Biochemist: This site on the transcription antitermination protein NusB mixes aromatic and aliphatic side chains with charges of both signs and a glycine-rich loop. How does a minibinder cover the greasy parts while satisfying the polar groups between them?

The target sequence is: MTDKSTSTHANPSKNRTPRHRAREFALQGLYQWLLNNEDATTVVNNIRGAHGFDKADAEHFTHLLYGAIKDCQALRDSFAPLVDRGVSELSPIEHGVLLIGAYELKNNLEIPYRVVINEAVELTKSFGGIDGHKYVNGVLDKLAGRIRPDEVDADKKR

The 80-residue starting binder is: MNFEARYKITMKMVKKYGRDPKVKELEEELEEAAEKVEKDQSPENWKELWKIMMKLHDVLFKLYRHSKEFKKIFKYIFVN

The two are predicted to dock like this:
Amino acid sequence: MTDKSTSTHANPSKNRTPRHRAREFALQGLYQWLLNNEDATTVVNNIRGAHGFDKADAEHFTHLLYGAIKDCQALRDSFAPLVDRGVSELSPIEHGVLLIGAYELKNNLEIPYRVVINEAVELTKSFGGIDGHKYVNGVLDKLAGRIRPDEVDADKKR
Amino acid sequence: MNFEARYKITMKMVKKYGRDPKVKELEEELEEAAEKVEKDQSPENWKELWKIMMKLHDVLFKLYRHSKEFKKIFKYIFVN
């Protein structure tokens, strides 16, 4: 009947949620920050002016981008033992997605760990050019087991 | 603003490093997305253009990251 609806509701999609959009914009900001070392405030302001930003969860965007930049080295230290290469050899997409995922696993306990991982995989599929999403999934699955062992153990025993 | 400069440098880099079929495929997609943005400045068209450019940069990085020359040029494209 309607070509873009999956039900009687408007076009529902997890990629259209304000929180998902916030993660996409945060990745875009981290990408720029990793490559050209602009200060965090400049990057945040540039992204807030982007077309479509009004549909994003601005609070979560600000939380992720400022938080991941502030905590960048601690986040890198948390996943560096779990990657098969040096952090400097990660593509900027993989690096940025891992920063977002690690940040949410550590700081957003209200977000189930599987949601954090699934959102990171979707970001990698959307913005990565070669099969990085399986790599990101593997790294964050291991990291979730370290950061949230009780949640992960309970989930895997079901 | 900085997008246009990055686009031009990206296309020069594709000319130098663009033998891989995936790079050629993404180059064509990038050109098509750029044409769409020129005709319609919608947020959706800008998001698609940016996604494709980031994919192209990711492929280039993964293919050539062990070349010191590539890494110097790659960083220069995105430093402002």

Structural biologist: Mainly through its third helix, with help from the fourth. Every structure and outcome here is computed, with no experiment to confirm it. Each step is compared with the template, meaning the best design so far.

Biochemist: Take Asp58→Glu + Phe78→Tyr. Binder Asp58 hydrogen-bonds to target Ser91 and the Gly129 backbone, while binder Phe78 rests on target Leu35.

Structural biologist: The calculation disfavors the pair. Tyr78 adds contacts with target Tyr31 and Gln32, but Glu58 loses the Gly129 bond and approaches target Glu94. The longer acid may fit the loop poorly and meet repulsion.

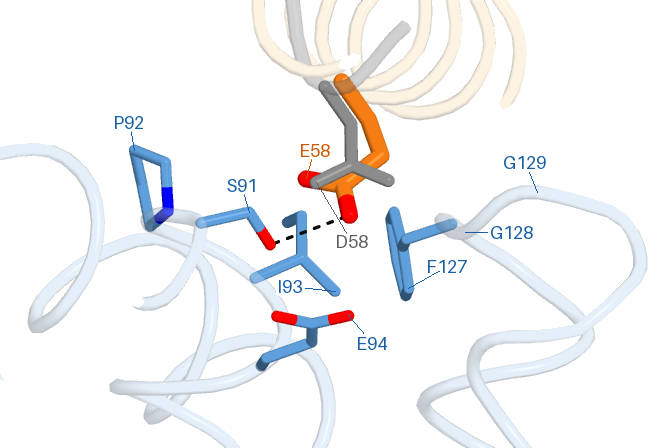
Binder Asp58→Glu near target Ser91, Glu94 and Gly129, with the old side chain gray, the new one orange and target residues blue. The close-ups each come from a single predicted structure, whose polar contacts are dashed; the description keeps to bonds found in a majority of the models.

Biochemist: What about Lys51→Arg + Met54→Gln? The lysine lies against target Ser126 and Phe127, the methionine against target Gln28, Tyr31 and Phe127.

Structural biologist: By the model, binding is far less likely, and no reliable arrangement emerges. A polar amide may suit that aromatic patch badly, though the two effects cannot be separated.

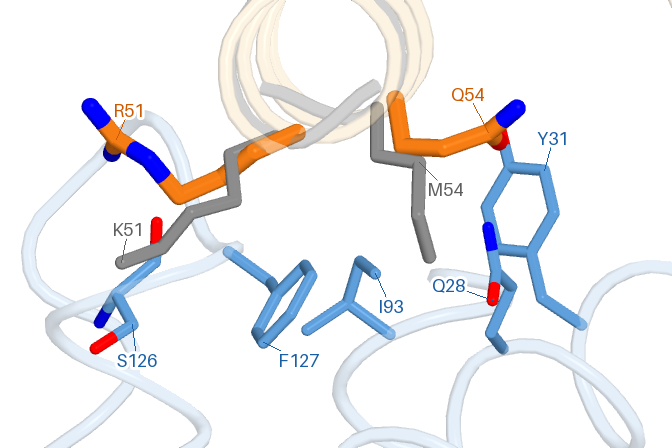
Lys51→Arg + Met54→Gln, laid onto the template's pose, by target Gln28, Tyr31, Ser126 and Phe127.

Biochemist: And Glu44→Met + Phe61→Met? Binder Glu44 grazes target Lys55, and Phe61 covers target Ser91 and Pro92.

Structural biologist: That is strongly disfavored by the calculation, which cannot place the binder with confidence. Losing a ring against proline could matter, as could losing the charge.

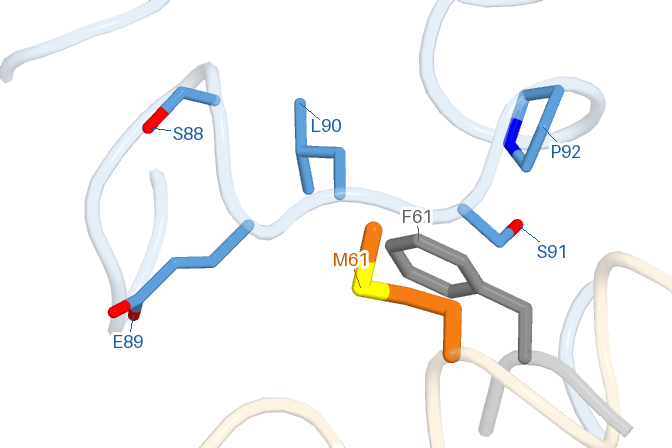
Phe61→Met beside target Ser91 and Pro92.

Biochemist: Met54→Tyr + Asp58→Phe changes the residues facing target Tyr31 and Ser91, respectively. What happens?

Structural biologist: The model makes this variant much less likely to bind. Its position is uncertain, but phenylalanine cannot supply aspartate's side-chain hydrogen bonds, which is a plausible cost.

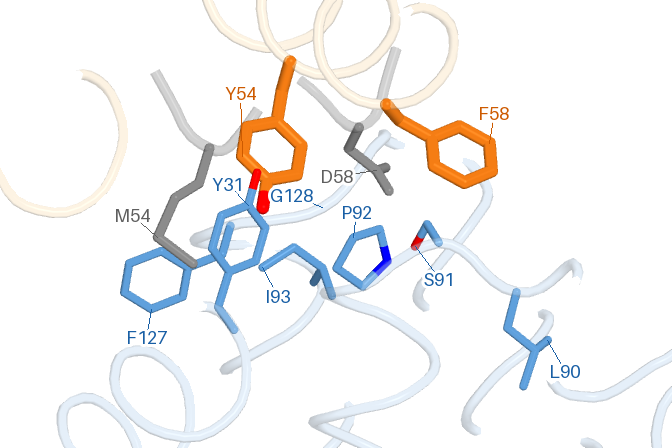
Met54→Tyr + Asp58→Phe among target Tyr31, Ser91, Ile93 and Phe127.

Biochemist: How about Pro43→Asp + Lys51→Arg? The proline touches target Gly52, and the lysine target Ser126 and Phe127.

Structural biologist: This pair is strongly favored by the calculation and enters the template. Asp43 hydrogen-bonds to target His51, despite sitting near target Asp54, and Arg51 bonds to the backbone of target Ser126. Binder Lys55 loses its backbone bond to target Phe127. The new polar contacts may outweigh that loss, but neither substitution earns the credit alone.

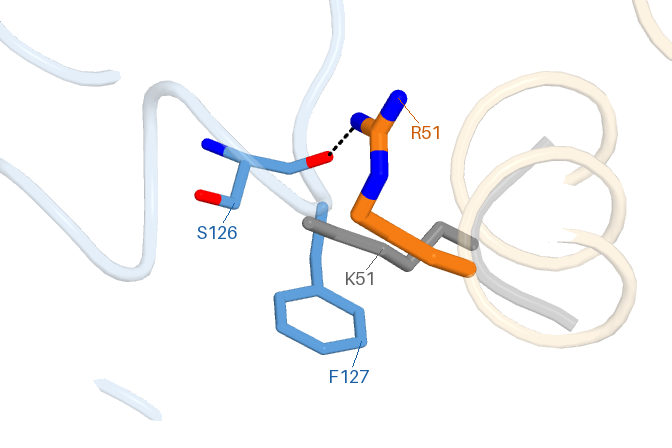
Lys51→Arg against target Ser126 and Phe127.

Biochemist: What does Lys55→Leu + Lys75→Glu do? Binder Lys55 now bonds to the backbone of target Lys125 and leans on target Phe127 and Gly128. Lys75 just brushes target Leu35.

Structural biologist: Binding becomes far less likely, by the model, with no dependable pose. Leucine offers hydrocarbon without a donor at its tip, which may leave the target's backbone unsatisfied.

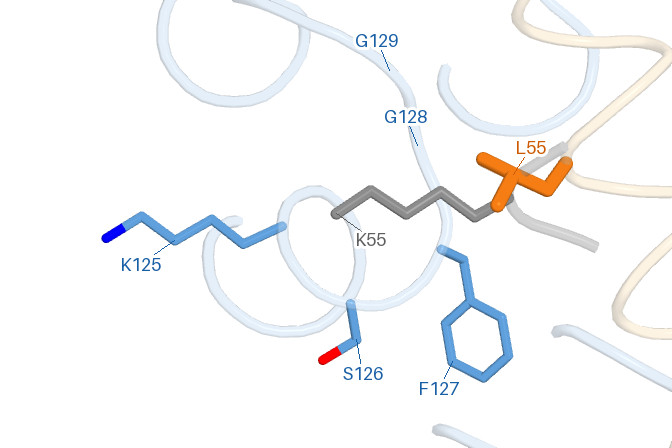
Lys55→Leu alongside target Lys125, Phe127 and Gly128.

Biochemist: Consider Met54→Tyr + Ser67→Asn. Met54 still meets target Gln28, Tyr31 and Phe127, while Ser67, in a binder loop, has no lasting partner.

Structural biologist: The calculation favors it, so both join the template. Tyr54 keeps the same neighbors, and Asn67 stays free of the target. I infer that a ring suits the aromatic patch, and that Phe58 is the likelier culprit in the earlier tyrosine pair.

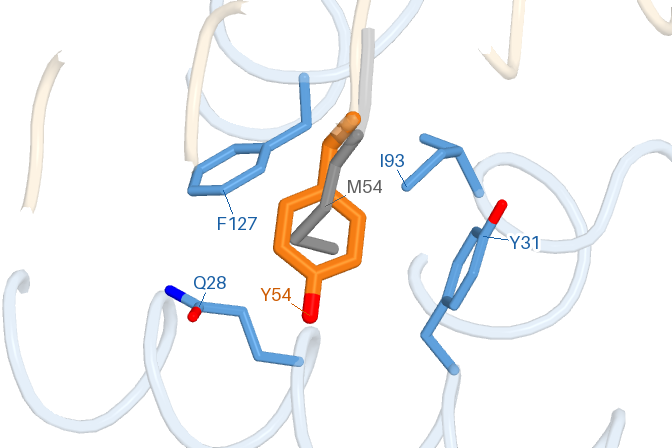
Met54→Tyr amid target Gln28, Tyr31 and Phe127.

Biochemist: And Gln41→Tyr + Asp58→Asn? Loop residue Gln41 makes no regular contact, and Asp58 bonds to target Ser91 and Gly129.

Structural biologist: It is heavily disfavored by the calculation. There is no trustworthy complex to inspect, so contacts cannot explain the result.

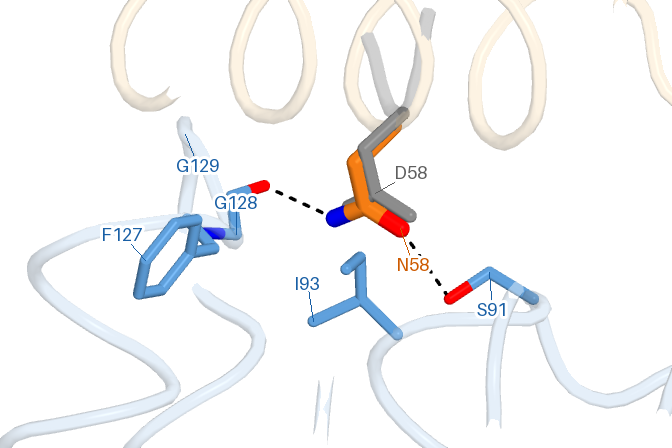
Asp58→Asn near target Ser91, Ile93 and Gly129.

Biochemist: What of Glu44→Leu + Tyr54→Pro? In this template Glu44 forms salt bridges with target Arg16 and Arg21, and Tyr54 occupies the aromatic patch.

Structural biologist: The variant is much less likely to bind, by the model, and finds no settled position. Proline probably disturbs the third helix as well as removing the ring, and leucine cannot form salt bridges.

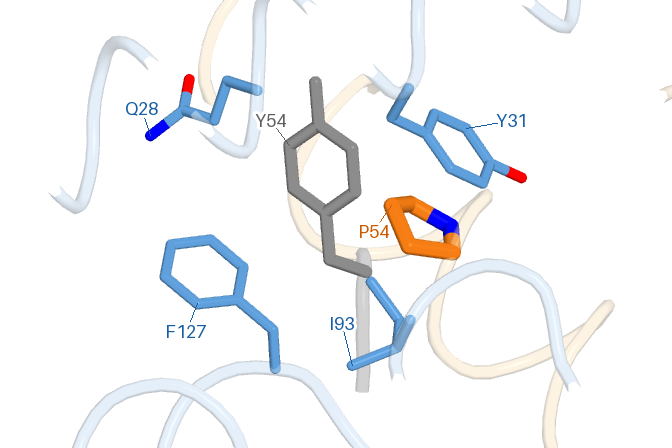
Tyr54→Pro facing target Gln28, Tyr31 and Phe127.

Biochemist: Take Trp46→His + Tyr54→Trp. Binder Trp46 lies on target His51, and Tyr54 on target Gln28, Tyr31 and Phe127.

Structural biologist: The calculation strongly disfavors this. Those contacts survive and Trp54 even reaches target Ile93, though binder Lys62 stops packing against target Glu94. That hardly explains so large a drop. Perhaps Trp54 is too bulky, or His46 covers too little.

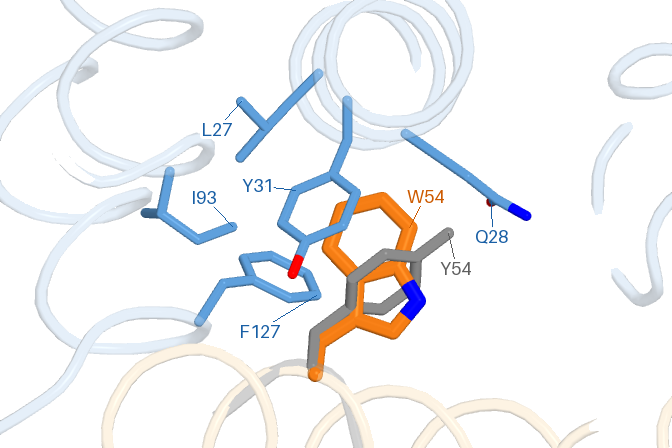
Tyr54→Trp among target Gln28, Tyr31, Ile93 and Phe127.

Biochemist: How does Asp58→Leu + Val59→Glu fare? Asp58 links target Ser91 and Gly129, and Val59 only skims that glycine.

Structural biologist: By the model, it is far less likely to bind, and its placement is unresolved. Leucine gives up the hydrogen bonds, and an acid one position along apparently cannot compensate.

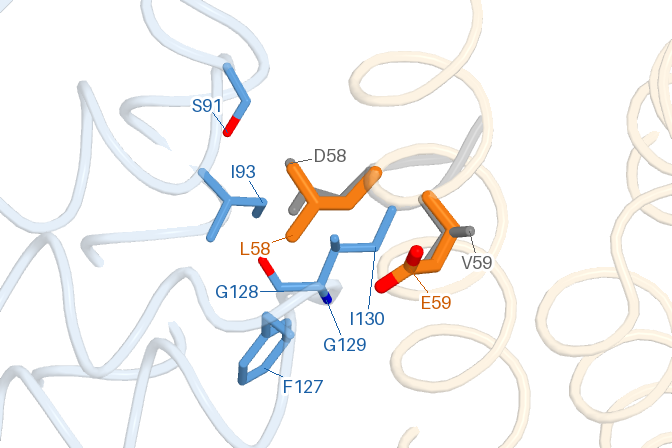
Asp58→Leu + Val59→Glu, laid onto the template's pose, near target Ser91, Gly129 and Ile130.

Biochemist: What about Lys47→Leu + Arg65→Ala? Lys47 pairs with target Glu24 and touches target Phe25, close to target Arg16 and Arg21. Arg65, in a loop, bonds to the backbone of target Glu89, near target Arg85.

Structural biologist: This is favored by the calculation and becomes the template. Leu47 keeps the Phe25 contact, while Ala65 has no steady partner. Binder Arg51 takes over the Glu24 salt bridge, nearing Arg21 and losing its bond to target Ser126, and Asp43 loses its bond to target His51. Less repulsion from the target's arginines may repay these losses, through either substitution or both.

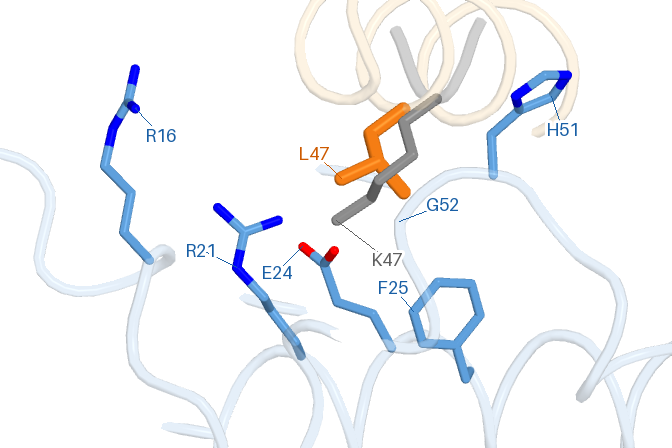
Lys47→Leu beside target Arg16, Arg21, Glu24 and Phe25.

Biochemist: And Asp58→Asn + Asn80→Arg? Asp58 retains its bonds to target Ser91 and Gly129, while the binder's terminal Asn80 has no stable contact.

Structural biologist: Binding is less likely, by the model. Asn58 keeps Ser91 but bonds to the backbone of target Gly128 instead of Gly129, and Arg80 grazes target Glu38 and Asn46. Binder Glu44 also loses its bridge to target Arg16. The neutral amide may hold the glycine loop less well.

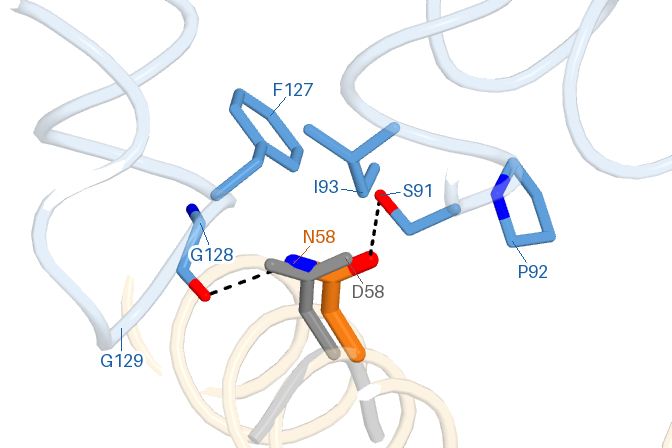
Asp58→Asn by target Ser91, Gly128 and Gly129.

Biochemist: What happens with Leu47→Asp + Asp58→Asn, where the leucine rests on target Phe25 and the original aspartate holds target Ser91 and Gly129?

Structural biologist: The calculation disfavors it by a wide margin. Asp47 gains a bridge to target Arg16 but leaves Phe25 and sits near target Glu24. Binder Glu44 trades target Arg16 and Arg21 for target Lys55, and Asn58 again switches glycines. The added acid seems to disrupt an existing charge network.

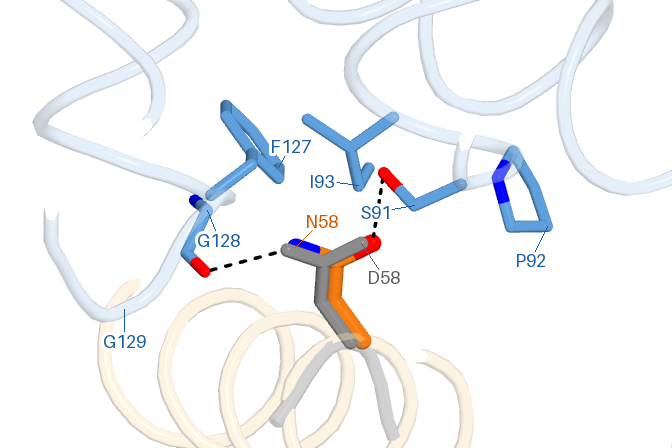
Asp58→Asn with target Ser91, Ile93 and Gly128.

Biochemist: Consider Asp58→Asn + Val79→Leu. Asp58 has those same partners, and Val79, on the fourth helix, lightly touches target Asn36.

Structural biologist: The model rates it less likely to bind. Leu79 remains marginal, Asn58 shifts its backbone bond to target Gly128, and binder Lys55 loses its bond to target Lys125. An altered grip on the loop is the likelier cause.

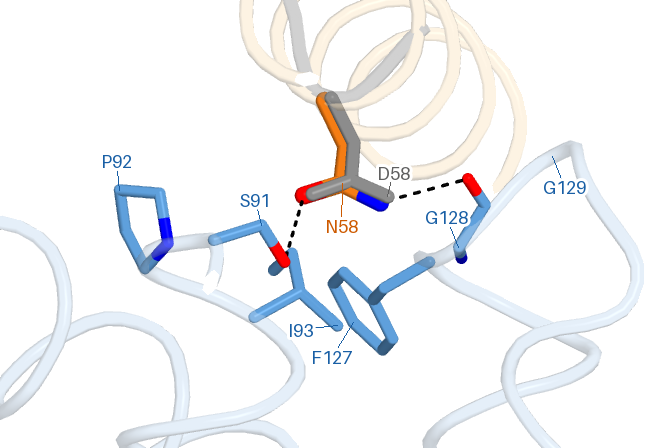
Asp58→Asn next to target Ser91, Phe127 and Gly128.

Biochemist: How does Gln41→Tyr + Asp58→Asn behave on the present template? Gln41 is still unengaged, and Asp58 still spans target Ser91 and Gly129.

Structural biologist: Again it is strongly disfavored by the calculation, now with a readable pose. Tyr41 finds no partner, Asn58 switches to target Gly128, and binder Lys55 and Lys62 lose some contacts. Why the penalty exceeds the previous step's is unclear.

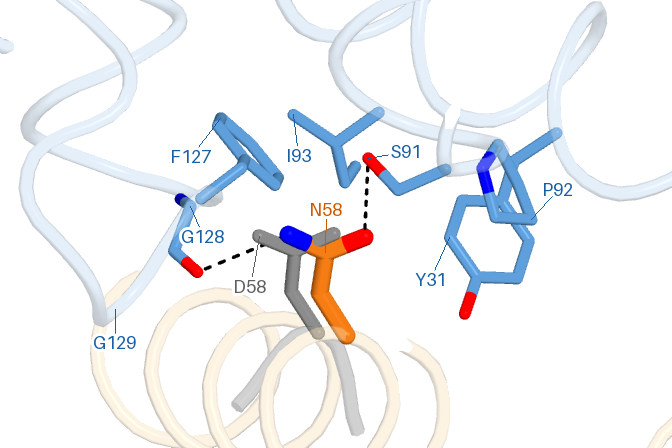
Asp58→Asn with target Tyr31, Ser91, Gly128 and Gly129.

Biochemist: And Asp58→Asn + Val59→Glu? Beside the aspartate's bonds to target Ser91 and Gly129, Val59 now nestles against target Gly129 and Ile130.

Structural biologist: By the model, binding is much less likely. Asn58 keeps Ser91 but bonds to neither glycine, and Glu59 makes no lasting contact. Replacing a hydrophobic neighbor of Ile130 with a charge probably loosens the loop contact further.

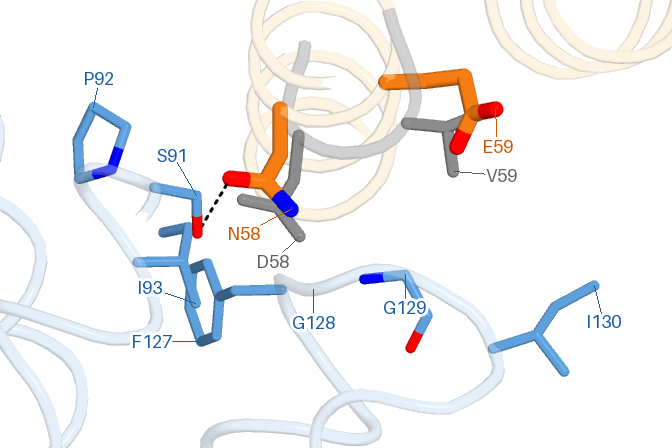
Asp58→Asn + Val59→Glu along target Ser91, Gly128, Gly129 and Ile130.

Biochemist: What about Lys22→Arg + Asn80→Arg? Neither Lys22, on the binder's second helix, nor Asn80 consistently reaches the target.

Structural biologist: The calculation is essentially indifferent, and the template stays. Arg22 brushes target Ile130, Arg80 remains free, and binder Phe74 slips off target Leu35. Both substitutions seem too peripheral to matter much.

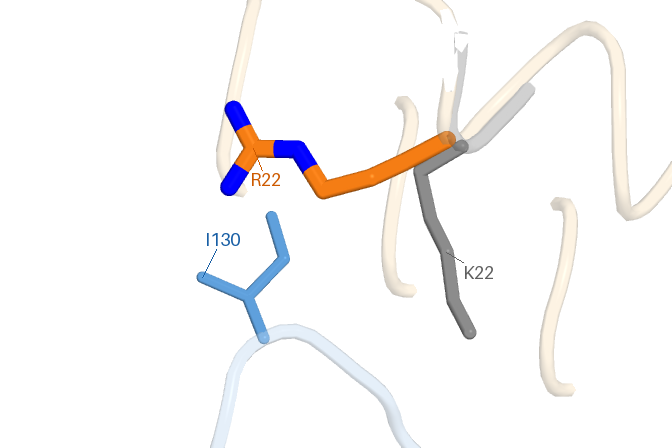
Lys22→Arg near target Ile130.

Biochemist: And Tyr64→Val + Asn80→Arg? Tyr64 is on the third helix and, like Asn80, has no persistent target contact.

Structural biologist: That is disfavored by the calculation. Val64 stays off the target and Arg80 meets target Asn37, while binder Lys62 loses packing with target Glu94 and its bond to target Gly129. Valine, a poorer helix former, might unsettle the binder indirectly, but the contacts do not establish that.

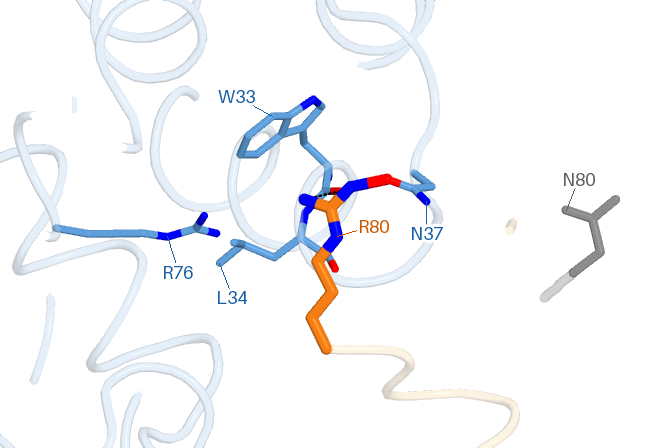
Asn80→Arg, with the old binder laid onto the new pose, near target Trp33, Leu34 and Asn37.

Biochemist: Which design comes out best overall?

Structural biologist: The one carrying Pro43→Asp + Lys47→Leu + Lys51→Arg + Met54→Tyr + Arg65→Ala + Ser67→Asn. By the model it is far more likely to bind than the starting design, and its interface is confidently predicted.

Its sequence is: MNFEARYKITMKMVKKYGRDPKVKELEEELEEAAEKVEKDQSDENWLELWRIMYKLHDVLFKLYAHNKEFKKIFKYIFVN

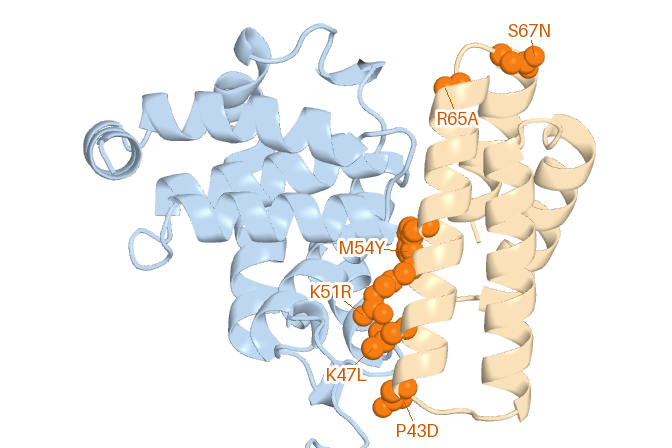
The whole final complex, with the target pale blue, the binder pale orange and side chains that differ from the start as orange spheres.

Biochemist: So what does this target want from a binder?

Structural biologist: The predictions favor a helix whose chemistry changes along its length, although paired substitutions make each individual preference an inference. At one end, binder Asp43 and Trp46 meet target Gly52 and His51, and acidic Glu44 pairs with target Arg16 and Arg21. Hydrophobic Leu47 covers target Phe25, leaving Arg51 to pair with target Glu24. In the middle, the designs that fare best set tyrosine at binder position 54 against target Tyr31 and Phe127. Methionine is workable there, whereas glutamine, proline and tryptophan appear only in strongly disfavored pairs.

Farther along, the predictions favor a short acid at binder position 58, linking target Ser91 to the Gly129 backbone. Every pair that replaces this aspartate is disfavored, even with glutamate or asparagine. Around it, binder Lys55 offers a donor to the target's backbone, Val59 and Leu63 cover target Ile130, Phe61 lies on target Pro92, and Lys62 pairs with target Glu94. From the fourth helix, Phe74 and Phe78 cover target Leu35.

The calculation argues against crowding the target's arginines with extra positive charge, adding an acid beside target Glu24, or putting polar groups in place of hydrophobic contacts. It favors preserving the fit to the glycine-rich loop, and a new contact is no guarantee of a gain when it displaces those already there.